# Substitutions in a minibinder against a Microbacterium GNAT acetyltransferase

An arginine stands out at the binding site of this GNAT family acetyltransferase from Microbacterium, projecting from a helix toward the aspartates of a 63-residue minibinder. All structures described here, and every gain, loss or lack of change in binding, are computed estimates rather than measurements.

Target sequence: MTPSVRPSRREDAETITALHAASRAFYYGESLRNSDAERSRLNMWTRFLAEPYRQTFVVDTPTGMAGFIHFRVPPEETEPVELVGLYVDPERIGQGIGSTLYIQFGRSLGGREAELEVWQGNERAQRFYQARGWVPTGRLRVGPDEQPFVTWRLSPDPVGL

Starting binder sequence: SKDELLERMIEALEELLERNNDKNLPKGADRAYFFVFDFVDRGVKDPEKIYKKYLDYLKKLER

Predicted structure:
């Protein structure tokens, strides 16, 4: 069965929160277990799923949610879309889930410029976005370690003249 | 300790959100959450330094 993409529902908040935590713990290798932090993560996703000018799409499978993508589409069309996060269940990496979600993001982008932040140590994400036309900028954000997050940009396909 | 600093970071964020709950969320509030989850999900080499930068960032959000 080919996985299908659907818009999120508010009821997805707990599942998305768990997937966000699991994906980041897998990738970064450390997590400070803390119940207040877990509640704060749920509060963030609950707010993001309810706020205007945000879109979230998920991929369901018979055994659970395989991934989600969240982005912000500002009402001012001169402001870039922000790809906030694209997360895939670590046990389902390599099954095209990320590409499937990204295709939906592209349809929603509508030719607008977009930006995202990618951790400098995340070479997998860098290759993924580079292959899709994103380029790093010179803008950095300090992270909790010595490796920063780099802002990457996707420009609409320019008319070459 | 890192646990104590994390609790203070979360408290500061929740107080900021409560003060702004009936108003538009400040632009850039996403990054306040990201500071917290980067602190939680990744090890920190200098927790005191990150905490200080985080508090400075929160002040800017309410300007």

That arginine is target R24, which pairs with binder D38 and D41 on the second of the binder's three helices. Every substitution is in the binder, and each variant is built on and compared with the working design, the best so far.

## Helix 2 and the neighbouring face of helix 1

Given I10L and F34I, the variant is expected to fall far short of the starting design in binding. Originally, I10 on helix 1 rests against target D36 and A37, and F34 on helix 2 against target V84. The variant has no reliable modelled pose. Both positions stay hydrophobic, so shape may matter at one or both.

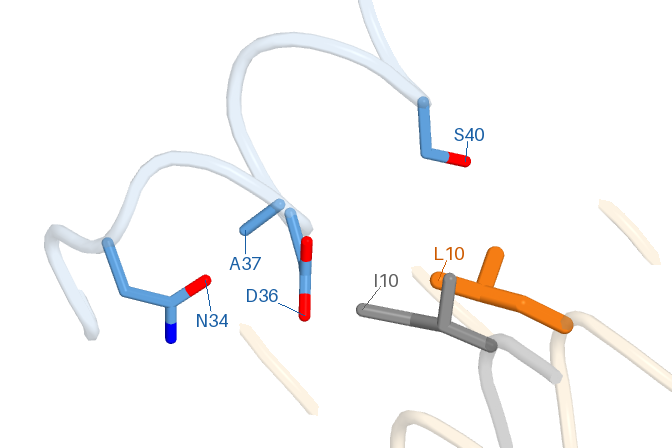
I10L near target D36 and A37, with the old side chain gray, the new one orange and target residues blue, as in all close-ups. Only one of the repeated predictions is pictured each time, with dashes for its possible hydrogen bonds; the text goes by what most predictions agree on, which may be fewer bonds.

For R31K with D41N, the prediction is about the same binding, and the working design stays. On helix 2, K31 still lies against target R141 but lacks the arginine's salt bridge to target E117. N41 trades salt bridges with target R24 and R41 for a hydrogen bond to the target Y28 backbone. These charge pairs therefore seem dispensable, at least with similar polar replacements.

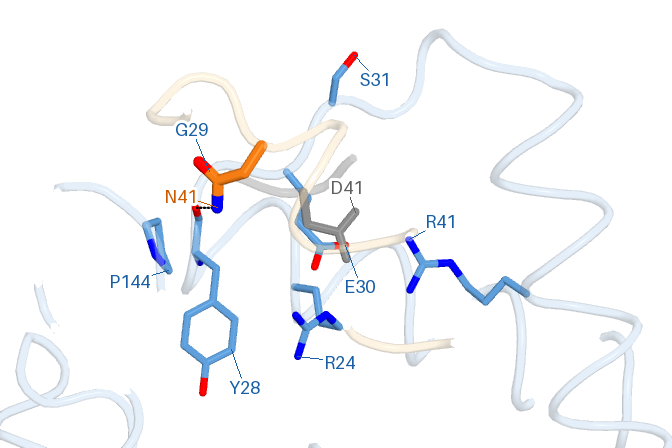
D41N with target R24, Y28 and R41.

F37Y and D41F together are predicted to reduce binding. Binder F37 lies among target H20, S40, R41 and M44, with D41 one helical turn away, and the variant cannot be placed with confidence. The added hydroxyl may crowd this pocket, or the new ring at 41 may suit the target's arginines poorly.

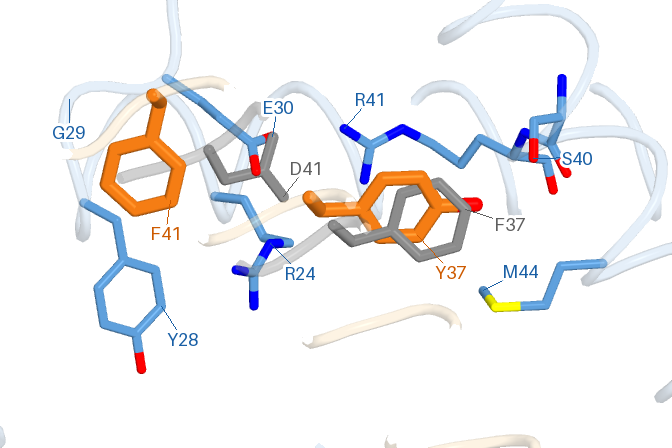
F37Y and D41F with target R24, R41 and M44.

With L6A and F35W, the variant is expected to bind better, and it becomes the working design. Shortening L6 on helix 1 removes its contact with target N34. On helix 2, F35 only grazes target V142, and W35 grazes both V142 and R141. Binder R42 loses contact with target P144. These contacts do not explain the gain.

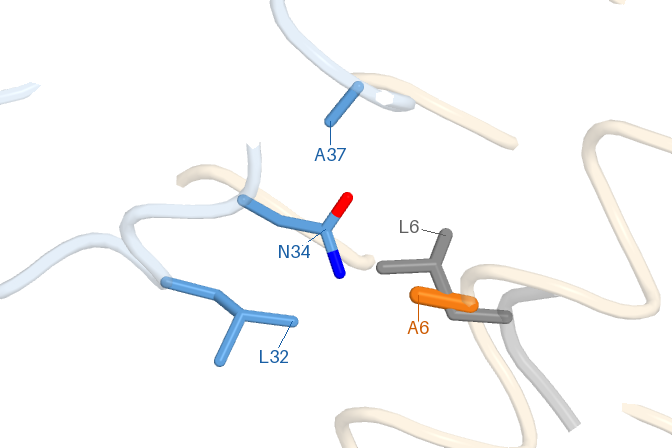
L6A near target L32, N34 and A37.

The predicted call on K27W with F39M is much weaker binding. Both helix 2 positions are marginal to the interface, K27 skimming target R72 and F39 skimming target P144, yet the variant yields no dependable pose. Such light contacts offer little explanation, and an effect on the binder's own fold is possible.

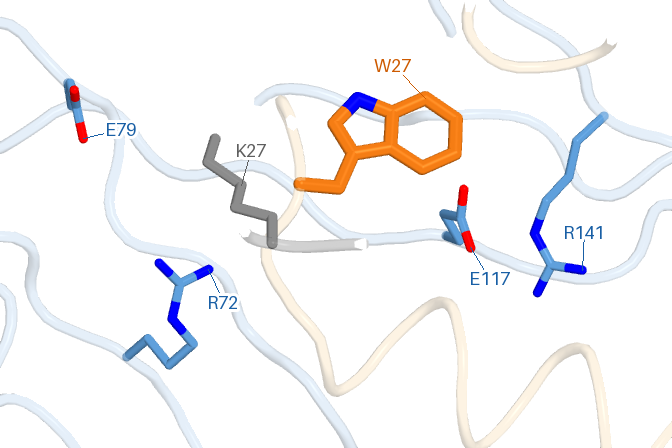
K27W near target R72 and E79.

K27M and D38E are predicted to reduce binding sharply. K27 is at the margin, whereas D38 forms a salt bridge with target R24 and sits against target P144 and F149. No convincing pose emerges. Glutamate keeps the charge but may be too long for this space, although losing the positive charge at 27, as in the previous variant, could also be responsible.

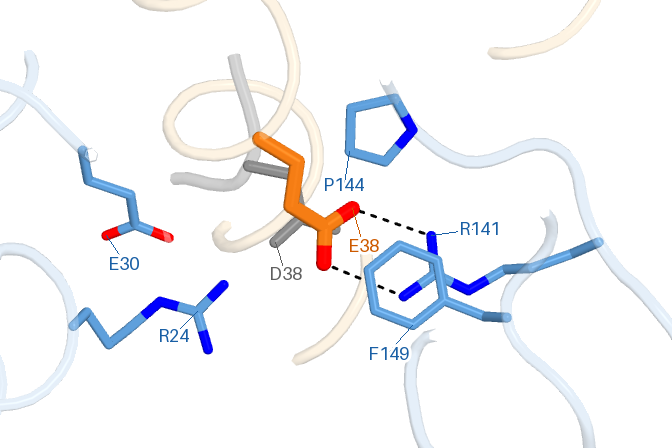
D38E with target R24, R141, P144 and F149.

Given Y33V and F34L, binding is expected to fall well below that of the working design. On helix 2, Y33 covers target M44 and R47 while F34 meets target V84, and without these rings the pose is uncertain. Smaller aliphatic side chains probably fill this surface less well, and valine is also less favorable in a helix.

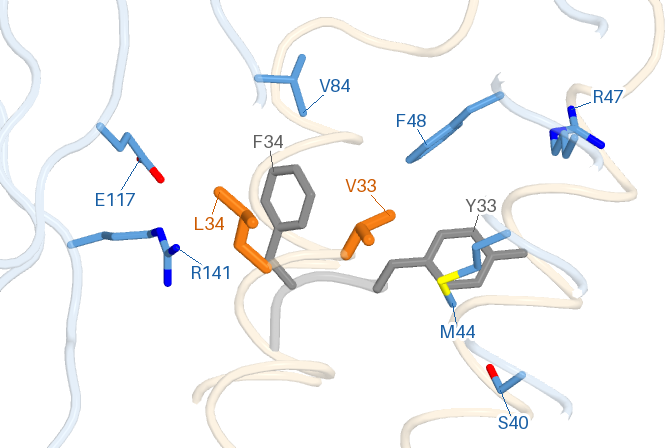
Y33V and F34L with target M44, R47 and V84.

For E7R with K27R, the prediction is better binding, and both substitutions are carried forward. On helix 1, E7 places a negative charge beside target D36, and R7 turns that pairing into a salt bridge. R27 stays positive despite lying near target R72. Contact with target P144 passes from binder D38 and I50 to R42. The charge reversal is the plausible source of the gain, though it is not tested alone.

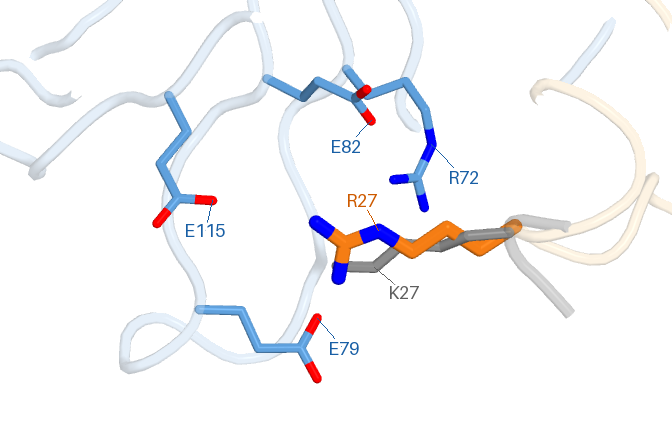
K27R near target R72, E79 and E82.

E14M and F37V are predicted to weaken binding greatly. M14 on helix 1 touches target S40 and N43 but cannot keep the glutamate's salt bridge to target R39. V37 meets target H20 and R24 in place of S40, R41 and M44, and binder V40 loses its backbone hydrogen bond to target L32. The small valine may leave helix 2 seated differently.

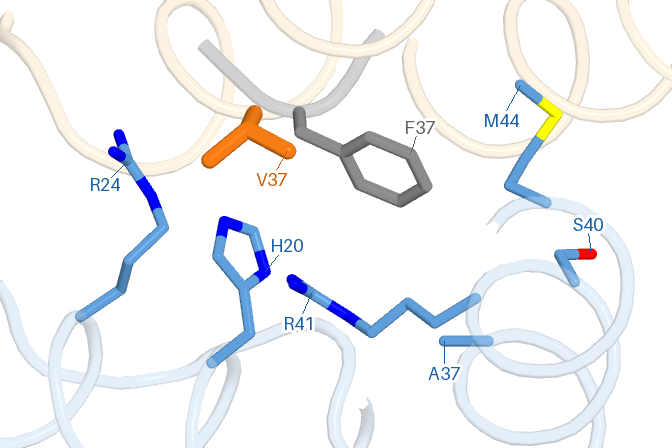
F37V with target H20, R24, S40, R41 and M44.

## Contacts with the target's strands and loops

With D30A and K49R, the variant is expected to bind far less well than the working design. On helix 2, A30 touches target F48 and V84 but gives up the aspartate's salt bridge to target R54. R49 on helix 3 preserves the lysine's pairing with target E146, making position 30 the likelier cause. The links from binder E14 to target R39 and binder V40 to target L32 also disappear.

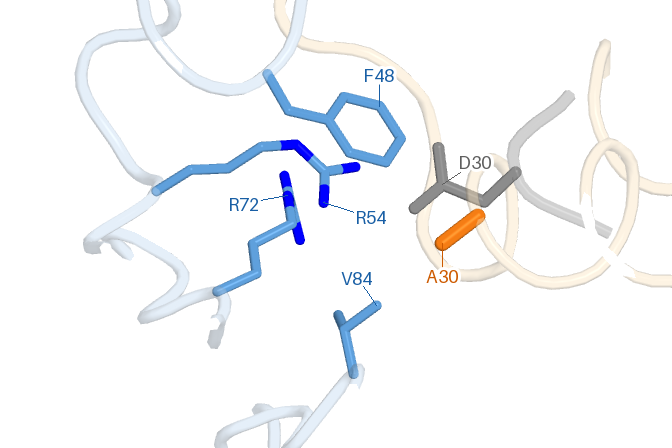
D30A with target F48, R54 and V84.

The predicted call on R7N with R42E is a large loss of binding. R7 pairs with target D36, and R42, in the loop after helix 2, lies against target Y28, W119 and P144. The variant's pose is unresolved. Asparagine cannot form the salt bridge, while glutamate brings negative charge near target D145 and E146 and probably complements the aromatic rings less well than arginine.

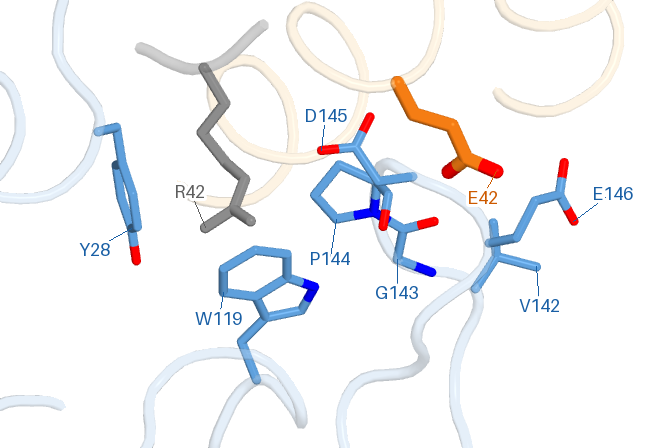
R42E with target Y28, W119 and P144, the variant laid onto the earlier design's pose.

K2R and Y33F are predicted to lower binding substantially. On helix 1, position 2 exchanges contact with target L32 for a salt bridge to target E30. F33 keeps the tyrosine's contact with target M44 and adds target R41 and F48. However, the pose shifts, separating binder F37 from target S40 and M44, and binder D38 from target F149. The new contacts apparently fail to make up for this displacement.

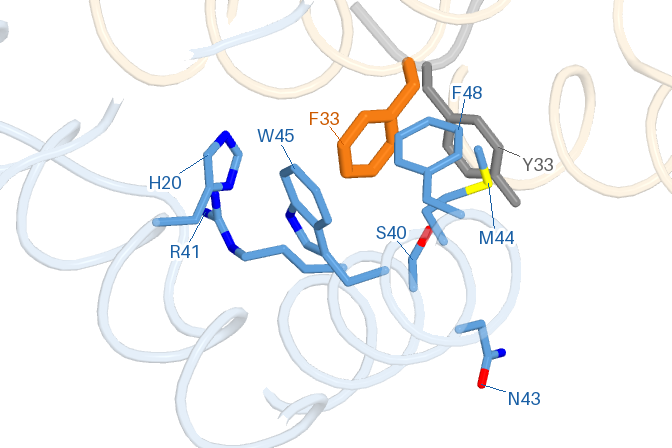
Y33F with target R41, M44 and F48.

Given K2E and K53L, the variant is expected to trail the working design by a wide margin. E2 lacks the lysine's steady contact with target L32, while L53 on helix 3 still meets target V142. Binder W35 and F39 gain contacts around target R141 to P144, but binder E14 parts from target R39 and binder V40 from target A37. The local changes do not readily explain so large a drop.

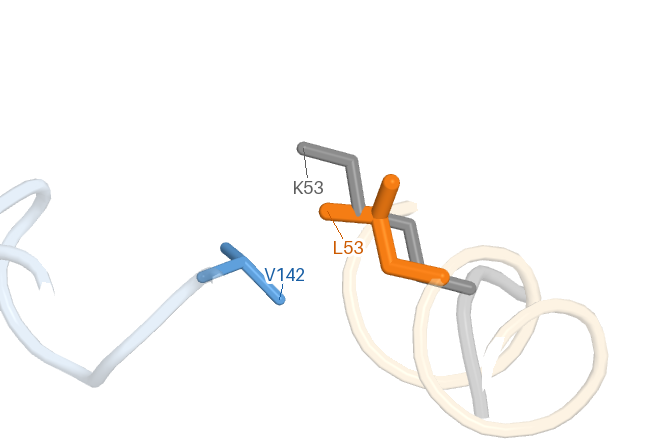
K53L beside target V142.

For F37Q with D41L, the prediction is weaker binding. Q37 keeps the ring's contacts with target R41 and M44 and adds a hydrogen bond to R41, but leaves target S40. L41 touches target R24 without the aspartate's salt bridges, and binder V40 loses its backbone bond to target L32. Since D41N is tolerated alongside R31K, the missing ring or the nonpolar leucine seems more likely to matter than charge alone.

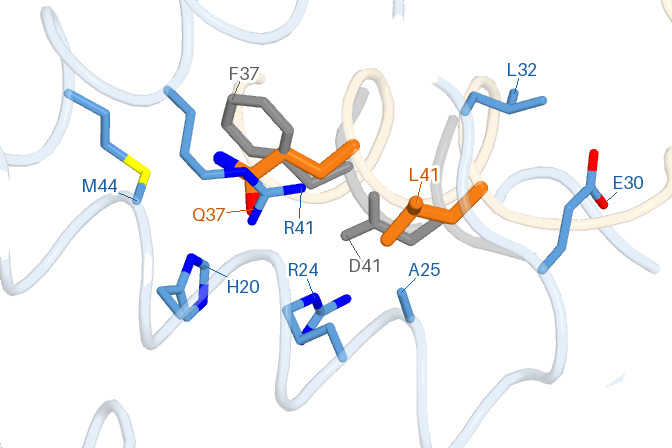
F37Q and D41L with target R24, R41 and M44.

## Helix 1, its connecting loop and their neighbours

R7P and L25R are predicted to reduce binding. P7 touches target D36 without the former salt bridge, and proline tends to disrupt a helix. In the loop before helix 2, L25 rests on target R47, whereas R25 lies near target R54 and R72 in a different pose. Charge repulsion there and distortion of helix 1 are both plausible causes.

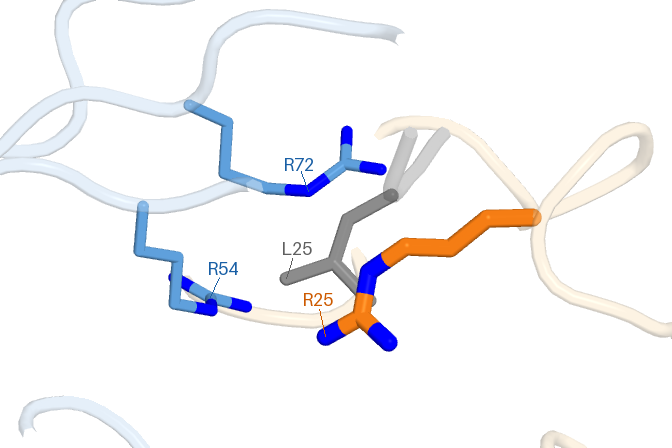
L25R near target R54 and R72, the old binder laid onto the new pose.

With D22V, L25N and I50V, the variant is expected to surpass the working design, and it takes that role. In the loop, D22 forms a salt bridge with target R47 and L25 lies against it, but neither replacement keeps a steady target contact. On helix 3, I50 only brushes target V142, whereas V50 settles against target P144, as does binder D38. A closer fit at this proline may outweigh the released loop contacts.

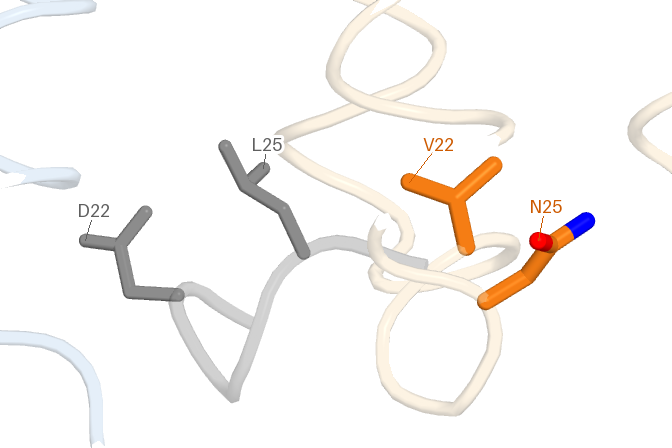
L25N and D22V, the old binder laid onto the new pose, with no target residue close enough to be drawn.

The predicted call on I10L, A29M and F37I is much weaker binding. L10 keeps target D36 and S40 but exchanges A37 for R39. On helix 2, M29 loses the alanine's faint contact with target R47, and I37 retains target R41 and M44 while trading S40 for H20. The pose shifts, and binder D41 no longer packs against target R24. Altered shape at 10 or 37 may be enough to move the helices.

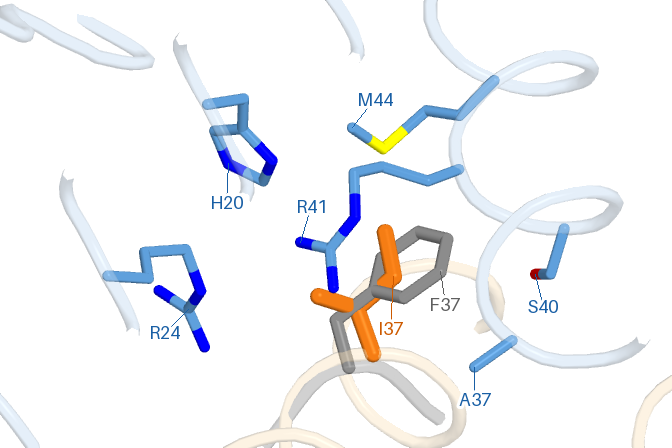
F37I with target H20, S40, R41 and M44.

D3E and L17S, both on helix 1, are predicted to diminish binding. E3 still touches target L32 but lacks the aspartate's hydrogen bond to target N34, perhaps because it is longer. S17 loses the leucine's slight contact with target R47 and may also support the helix less well.

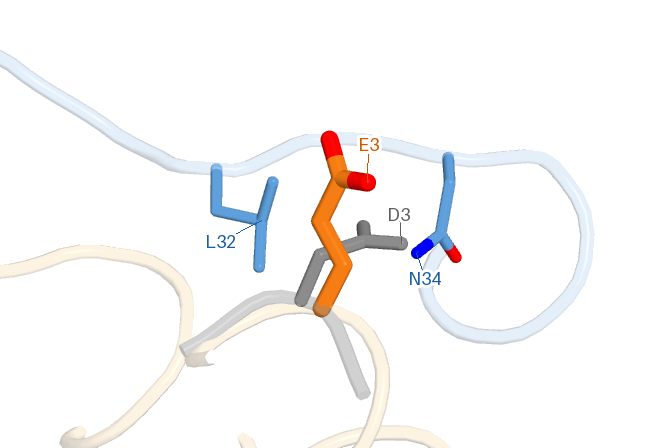
D3E with target L32 and N34.

## The interface as a whole

The best design carries L6A, E7R, D22V, L25N, K27R, F35W and I50V. It has a confidently modelled interface and is predicted to bind far better than the starting design.

Final binder sequence: SKDELARRMIEALEELLERNNVKNNPRGADRAYFWVFDFVDRGVKDPEKVYKKYLDYLKKLER

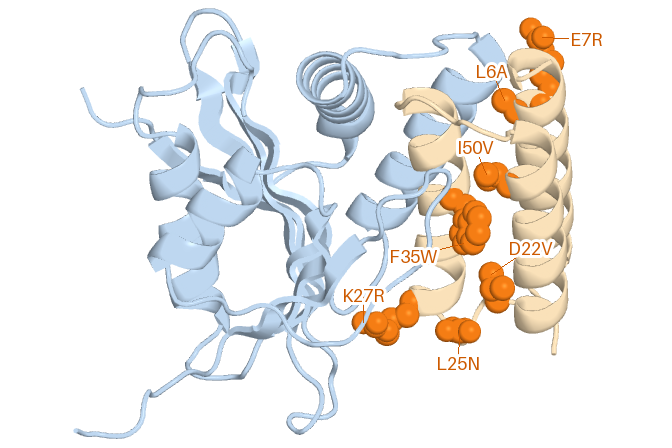
The final complex, with the target pale blue, the binder pale orange and side chains that differ from the start as orange spheres.

Because substitutions always come in groups, preferences at single positions remain inferences. The predictions favor an aromatic face on binder helix 2: Y33 on target M44 and R47, F34 on target V84, and F37 among target S40, R41 and M44. Short acidic side chains flank it, with D30 facing target R54 and D38 facing target R24 and R141. Position 41 appears to accept aspartate or asparagine, and position 31 arginine or lysine.

Around this core, the predictions favor binder D3 at target N34, R7 at target D36, I10 at target A37, R42 against target Y28 and W119, and V50 at target P144. A positive residue at 27 and the backbone bond from binder V40 to target L32 also accompany the favored designs.

They disfavor variants that replace the aromatic residues, even conservatively, remove the acid at 30 or lengthen it at 38. The same holds for those with a hydrophobic residue at 41, an acid at 2 or 42, proline at 7 or arginine at 25. Added contacts appear to offer little when the central ones are displaced.